# A minibinder against an Azospirillum PepSY domain

The binder covers a helix of the target, together with the loops and strand beside it. The helix displays arginines around a methionine, offering both positive charge and nonpolar surface. The target is a PepSY domain-containing protein from Azospirillum, and the binder is a helical design of 90 residues.

Target sequence: MFGTVLPAAAQSPATQAAPAQSTPALPLFDPANPPRIDAGPLAPGATAFTEAQARRWLMRAGMSNITDLMLGEDGIWRGQAERQGNLFPVSLDRNGDIATH

Starting binder: SKLRRLKRKLKRLAKRLKKRFKKRFKKRFPKYVKQFDKAFDIFVKRNYKDLLIILEDLEKEFGGDDDAILAQLAKYEWEAFVNAFLAKIN

This is the structural model for those sequences.
Amino acid sequence: MFGTVLPAAAQSPATQAAPAQSTPALPLFDPANPPRIDAGPLAPGATAFTEAQARRWLMRAGMSNITDLMLGEDGIWRGQAERQGNLFPVSLDRNGDIATH
Amino acid sequence: SKLRRLKRKLKRLAKRLKKRFKKRFKKRFPKYVKQFDKAFDIFVKRNYKDLLIILEDLEKEFGGDDDAILAQLAKYEWEAFVNAFLAKIN
Repeated sequence: MFGTVLPAAAQSPATQAAPAQSTPALPLFDPANPPRIDAGPLAPGATAFTEAQARRWLMRAGMSNITDLMLGEDGIWRGQAERQGNLFPVSLDRNGDIATH
Repeated sequence: SKLRRLKRKLKRLAKRLKKRFKKRFKKRFPKYVKQFDKAFDIFVKRNYKDLLIILEDLEKEFGGDDDAILAQLAKYEWEAFVNAFLAKIN
């Protein structure tokens, strides 16, 4: 039977929403997984956050005016962000943990 | 140019997003309804560059489907808006 199961348009890993999907970068729409700020040391390593996803995650944490956002070789996004009128350096690791500096 | 097109599209979608956010805002923050229009306009202005980058990324995923793109913005940027608003009134 034709299962519309074969449209390659899925690209999609969605059917494989398997256990490794506990990575916070993918569930931007999951309100049960809020951003954590200054909760501990950041974890280096390959990140699933694209630039757009990193910006959305930082904005979800209440930050704005995100500039100079660059992905380091250690897998950590680094840039500057504004919160409560203050501009400061920020970092985002592969788990969605945010450090302010 | 591509930037002018994205700016025009963001302006159009922001008007529609504003209407959706206002409905939710009235339910969640009834005491602050008079402040909504200014708060939303400030949110778009302060995040303008970020919203353009997000819009371009959503176009890669959803093409020219403005309704799908609006649905994504309405779903995911709501929390960013709320958190920015709460930071202002505190």

All structures and binding changes described here are computed predictions, not experimental observations.

At the outset, the binder's second and fourth helices face the target's R55, R56, M59 and R60. Each mutant is built on, and compared with, the best design so far, called the template. Edits always refer to binder residues.

## A87R

The A87R form of the binder is predicted to grip the target less tightly. Alanine, in the fourth helix, only grazes target Q84. Arginine hydrogen-bonds to the backbone of target A61 and G62 and packs against R83 and Q84, but repulsion from R83 probably outweighs these gains.

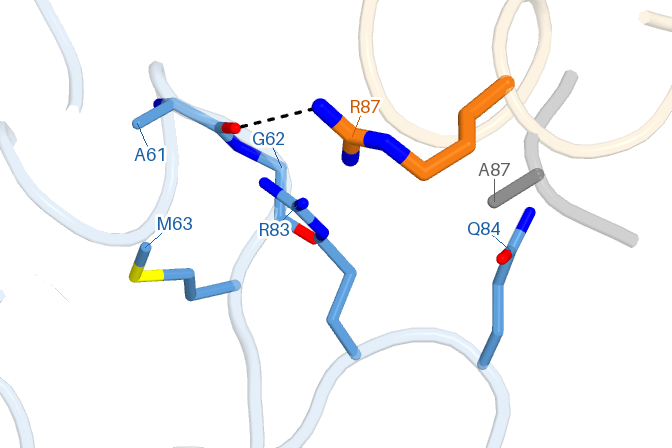
A87R near target A61, G62, R83 and Q84, with the old side chain gray, the new one orange and target residues blue. In every panel, a dashed line is a polar contact in that particular model; the text counts only contacts that most of the models share.

## K75E

Applied to this binder, K75E is predicted to be beneficial for binding, and it joins the template. Both side chains rest against target F29 from the fourth helix, so direct contacts do not explain the gain. Reversing the charge may suit the arginine-rich surface nearby.

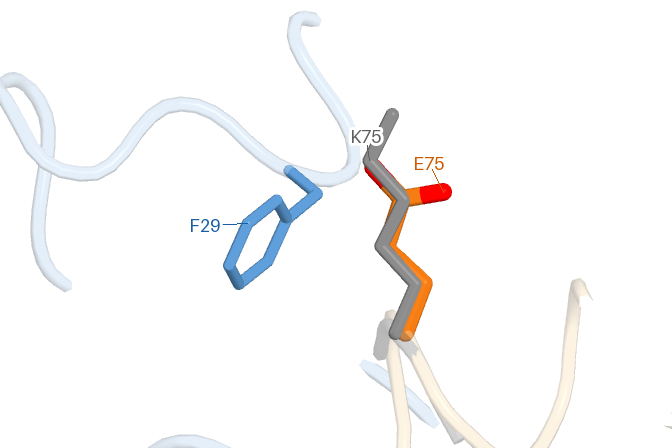
K75E beside target F29.

## I53E

Introduced into the template, I53E produces a large predicted loss in binding. Isoleucine, in the second helix, packs against target A52 and R55. With glutamate, no reliable bound arrangement emerges, suggesting that this spot needs nonpolar contact.

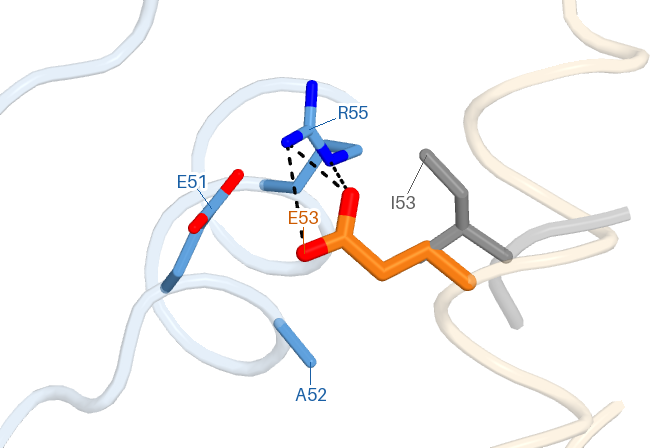
I53E with target E51, A52 and R55.

## D57W

The D57W variant's predicted grip is far looser than before. Aspartate lies against target A52 from the loop after the second helix. The mutant has no dependable placement, perhaps because tryptophan is too bulky here.

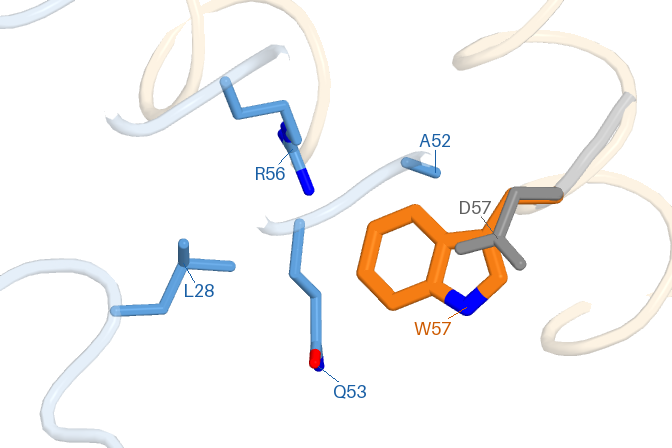
D57W, overlaid on the template's pose, near target A52, Q53 and R56.

## E77N

The E77N form is predicted to grip the target far less tightly. Glutamate in the fourth helix makes a salt bridge with target R56, whereas neutral asparagine merely brushes M59. The binder shifts, pairing its R46 with target E82 but bringing its K49 near the like-charged target R55. Leaving R56 without this partner is a likely cost.

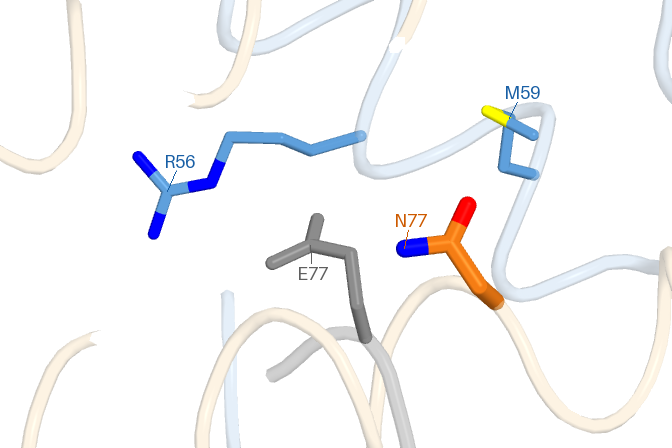
E77N with target R56 and M59.

## E79Q

In this binder, E79Q is predicted to be strongly detrimental. Glutamate, also in the fourth helix, packs against target R60 and forms a salt bridge with it. Glutamine has nearly the same shape yet hardly reaches target P31 and R60, which points to charge as the missing ingredient.

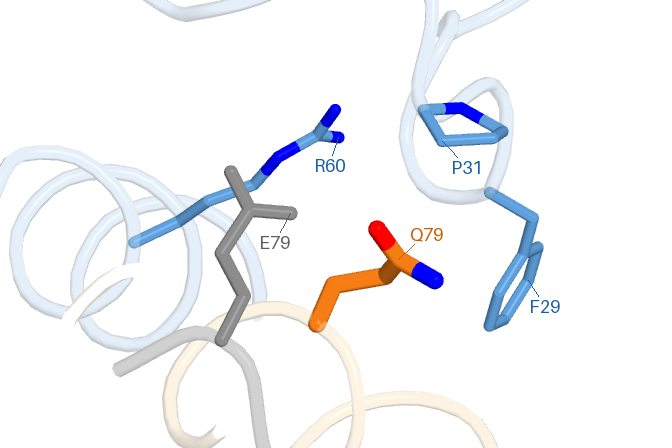
E79Q with target F29, P31 and R60.

## A84I

Introduced into the template, A84I produces a large predicted gain and is kept. Alanine makes no lasting contact, while isoleucine reaches from the fourth helix to target G62 and M63, plausibly filling vacant space. Elsewhere, binder R46 pairs with target E82, and binder N47 and A87 gain hydrogen bonds, although binder I54 leaves target M59.

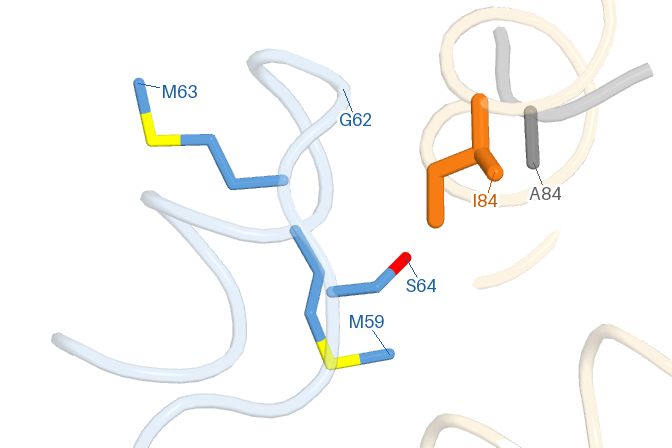
A84I with target M59, G62, M63 and S64.

## I53E on the K75E+A84I template

This variant's modelled grip is again far looser. Glutamate trades isoleucine's packing for a salt bridge with target R55, but sits near the negative target E51. The binder moves, and its E77 and E79 lose their salt bridges. The new ion pair apparently cannot repay the repulsion and lost packing.

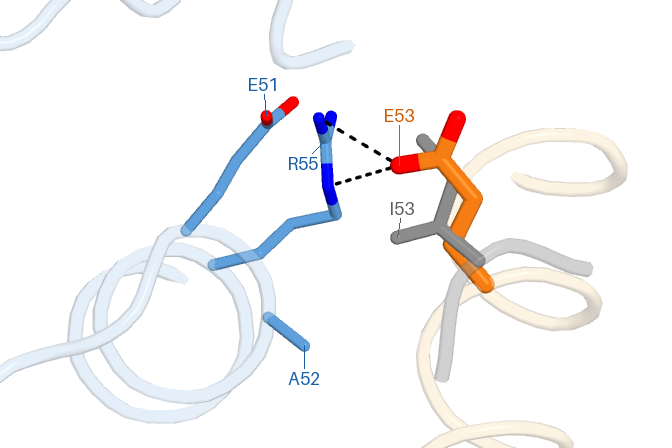
I53E with target E51, A52 and R55.

## L58P+Y76D

The L58P+Y76D form is predicted to grip more tightly and becomes the template. Leucine, in the third helix, only skims target R56, and proline has no stable contact. In the fourth helix, tyrosine packs against target F29 and R56, whereas aspartate forms salt bridges with R56 and R60, plus a backbone hydrogen bond with R60.

The binder resettles: its E77 moves from target R56 to M59, its E75 meets target P31, and its F43 and D50 leave M59. An acid between arginines is an attractive explanation, but neither edit is tested alone.

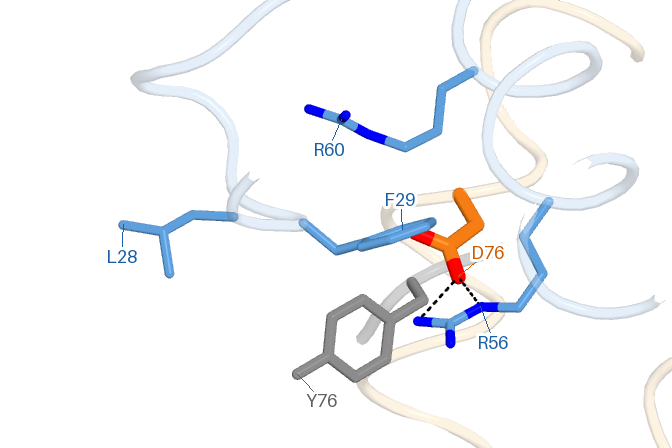
Y76D with target L28, F29, R56 and R60.

## I54D

Applied to the new template, I54D is predicted to be severely detrimental. Isoleucine, in the second helix, lies against target R55 and R56, and aspartate yields no convincing complex. Arginine has a hydrocarbon stem as well as a charged tip, and this position seems to need a close fit to the stems.

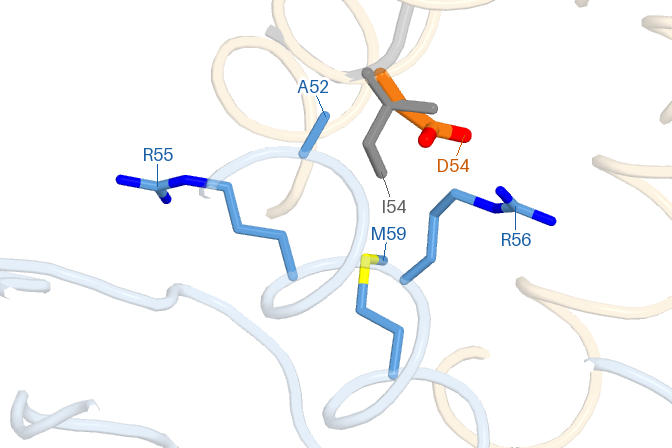
I54D, overlaid on the template's pose, near target R55, R56 and M59.

## E61M

Introducing E61M produces a large loss in computed binding. In the current template, this third-helix glutamate makes a salt bridge with target R56. Methionine cannot supply the charge, which may be why the mutant's position on the target is uncertain.

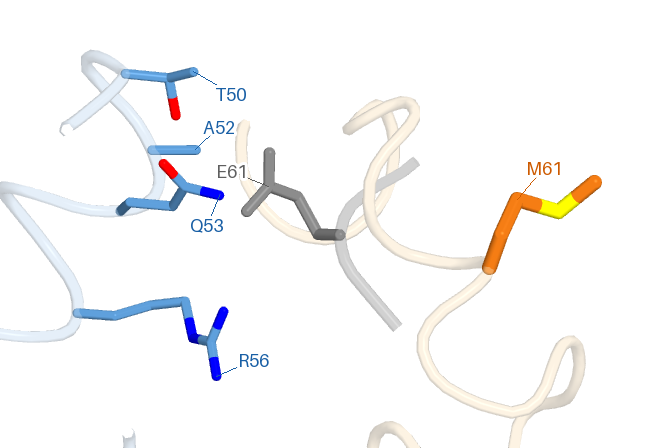
E61M, overlaid on the template's pose, near target A52, Q53 and R56.

## I53V+Q72K

The I53V+Q72K variant's predicted grip is much looser, with no trustworthy pose. Binder I53 now packs against target E51, A52 and R55. Binder Q72, in the fourth helix, hydrogen-bonds to the backbone of target F29 and leans on R56. Valine may be too short, or lysine repelled by R56; the pair leaves this open.

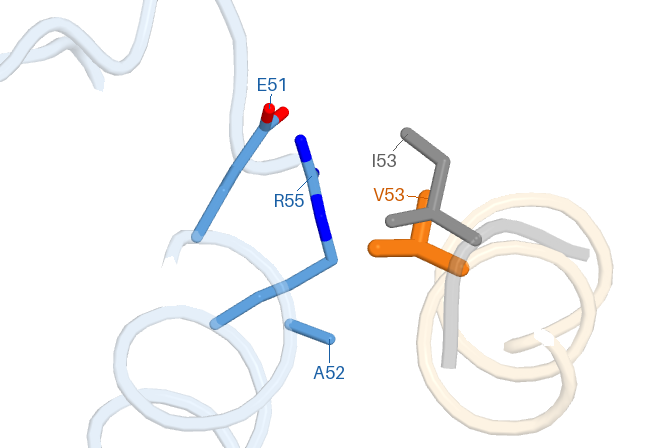
I53V with target E51, A52 and R55.

## I53D

The I53D form is predicted to grip far less tightly, and it cannot be placed reliably. Like glutamate, aspartate would sacrifice nonpolar packing on target A52 and R55 and put negative charge near E51.

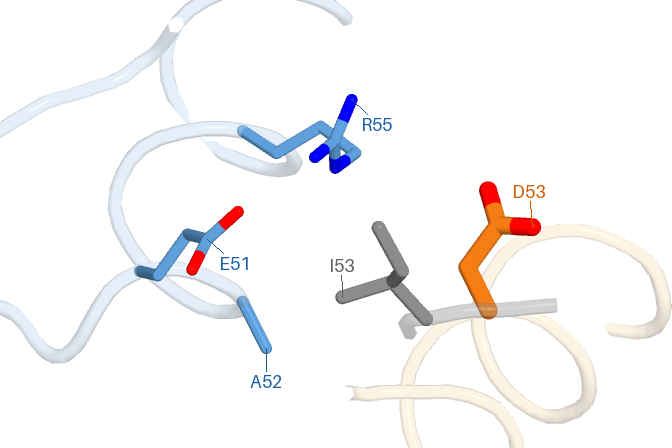
I53D with target E51, A52 and R55.

## E61F+Q72L

Together, E61F+Q72L are predicted to be highly detrimental, leaving no credible bound structure. These nonpolar side chains can make neither the salt bridge to target R56 nor the hydrogen bond to the target F29 backbone. The result agrees with E61M, but the share due to Q72L is unknown.

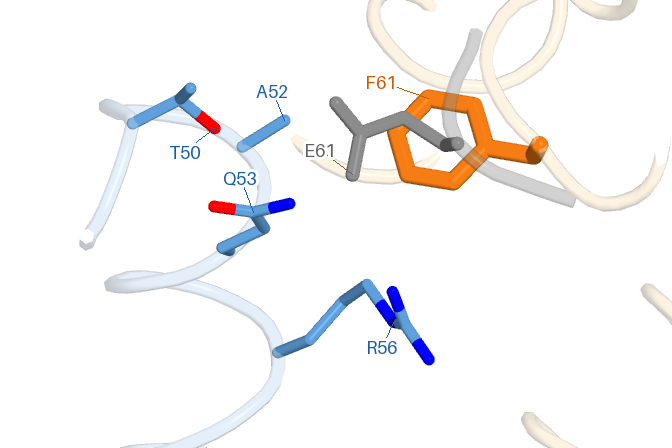
E61F, overlaid on the template's pose, near target A52, Q53 and R56.

## E75Q+E77Y

Introduced into the template, E75Q+E77Y produces a large predicted loss. Glutamine still touches target P31, tyrosine still touches target M59, and binder F43 regains M59, so the contacts offer no explanation. Both edits remove negative charge, possibly weakening longer-range attraction to the arginines.

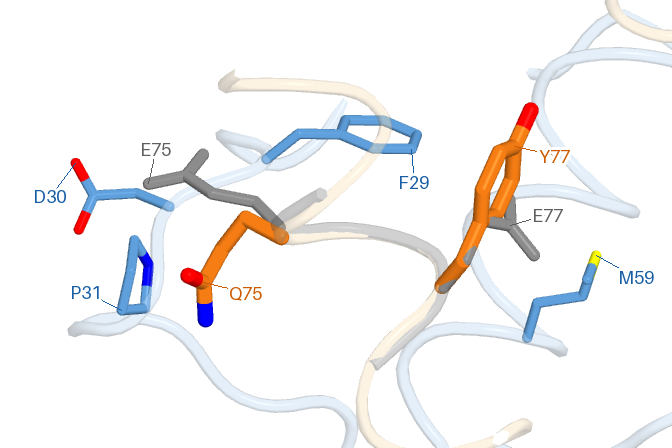
E75Q and E77Y with target F29, D30, P31 and M59.

## I54Q+E79A

The I54Q+E79A variant's expected grip is far looser, and its pose is unresolved. Glutamine replaces the isoleucine lying on target R55 and R56, while alanine replaces a glutamate that now only skirts target M59, R60 and G62. Lost packing or lost charge could be responsible.

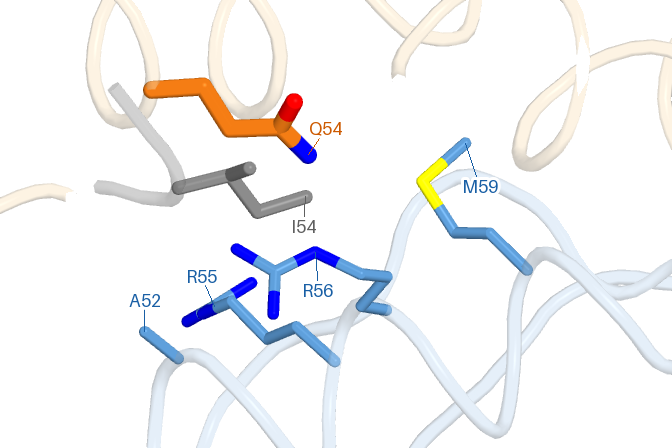
I54Q with target A52, R55, R56 and M59.

## D50E

The D50E form is predicted to grip much less tightly. From the second helix, aspartate makes a salt bridge with target R55 and hydrogen-bonds to the backbone of I66. Glutamate contacts target N65 and I66, bonding to their backbone, but gives up R55. Its extra methylene seems to carry the charge out of position.

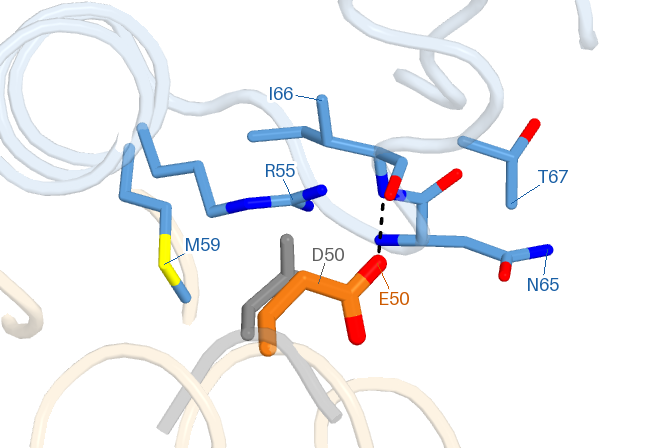
D50E with target R55, M59, N65 and I66.

## I54F

Applied to this binder, I54F is predicted to be strongly detrimental. Phenylalanine keeps isoleucine's contact with target R56 but not with R55. Binder D50 also loses its hydrogen bond to target I66, and binder E75 leaves target P31. Being nonpolar appears insufficient here without the right shape.

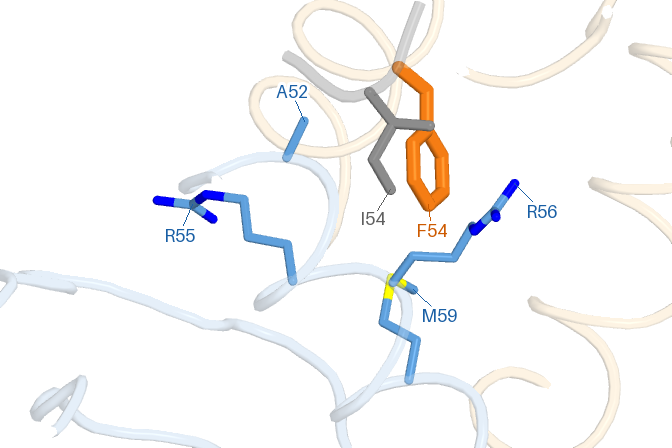
I54F with target A52, R55, R56 and M59.

## The resulting design

The best design carries L58P+K75E+Y76D+A84I. It is predicted to bind far better than the starting binder, and its interface is modelled with confidence.

Final binder: SKLRRLKRKLKRLAKRLKKRFKKRFKKRFPKYVKQFDKAFDIFVKRNYKDLLIILEDPEKEFGGDDDAILAQLAEDEWEAFVNIFLAKIN

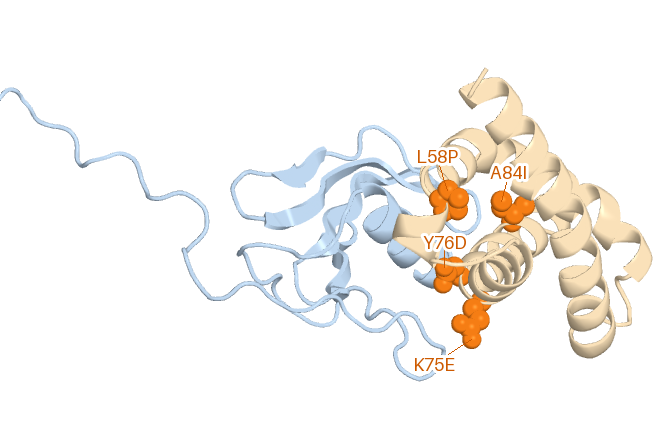
The final complex, with the target pale blue, the binder pale orange and side chains that differ from the start as orange spheres.

## What this target wants

The predictions favor acids placed precisely around the target's arginines: binder D50 at R55, E61 at R56, and D76 at both R56 and R60. Length matters at binder position 50, where aspartate is preferred to glutamate. Glutamates at binder positions 75, 77 and 79 also appear worth keeping, even without salt bridges in the final model.

They also favor isoleucine at binder positions 53 and 54, against target A52 and the stems of R55 and R56. Isoleucine at binder position 84 brings the largest predicted gain, although it is not among the final model's main contacts. Binder E77 and A80 cover target M59. Around the rim, binder R46 pairs with target E82, and the amides of binder N47, Q72 and N83 hydrogen-bond to target loops.

The models argue against acids at binder positions 53 and 54, aromatic bulk at 54 or 57, arginine at 87 beside target R83, and neutralizing the acids that face the target's helix.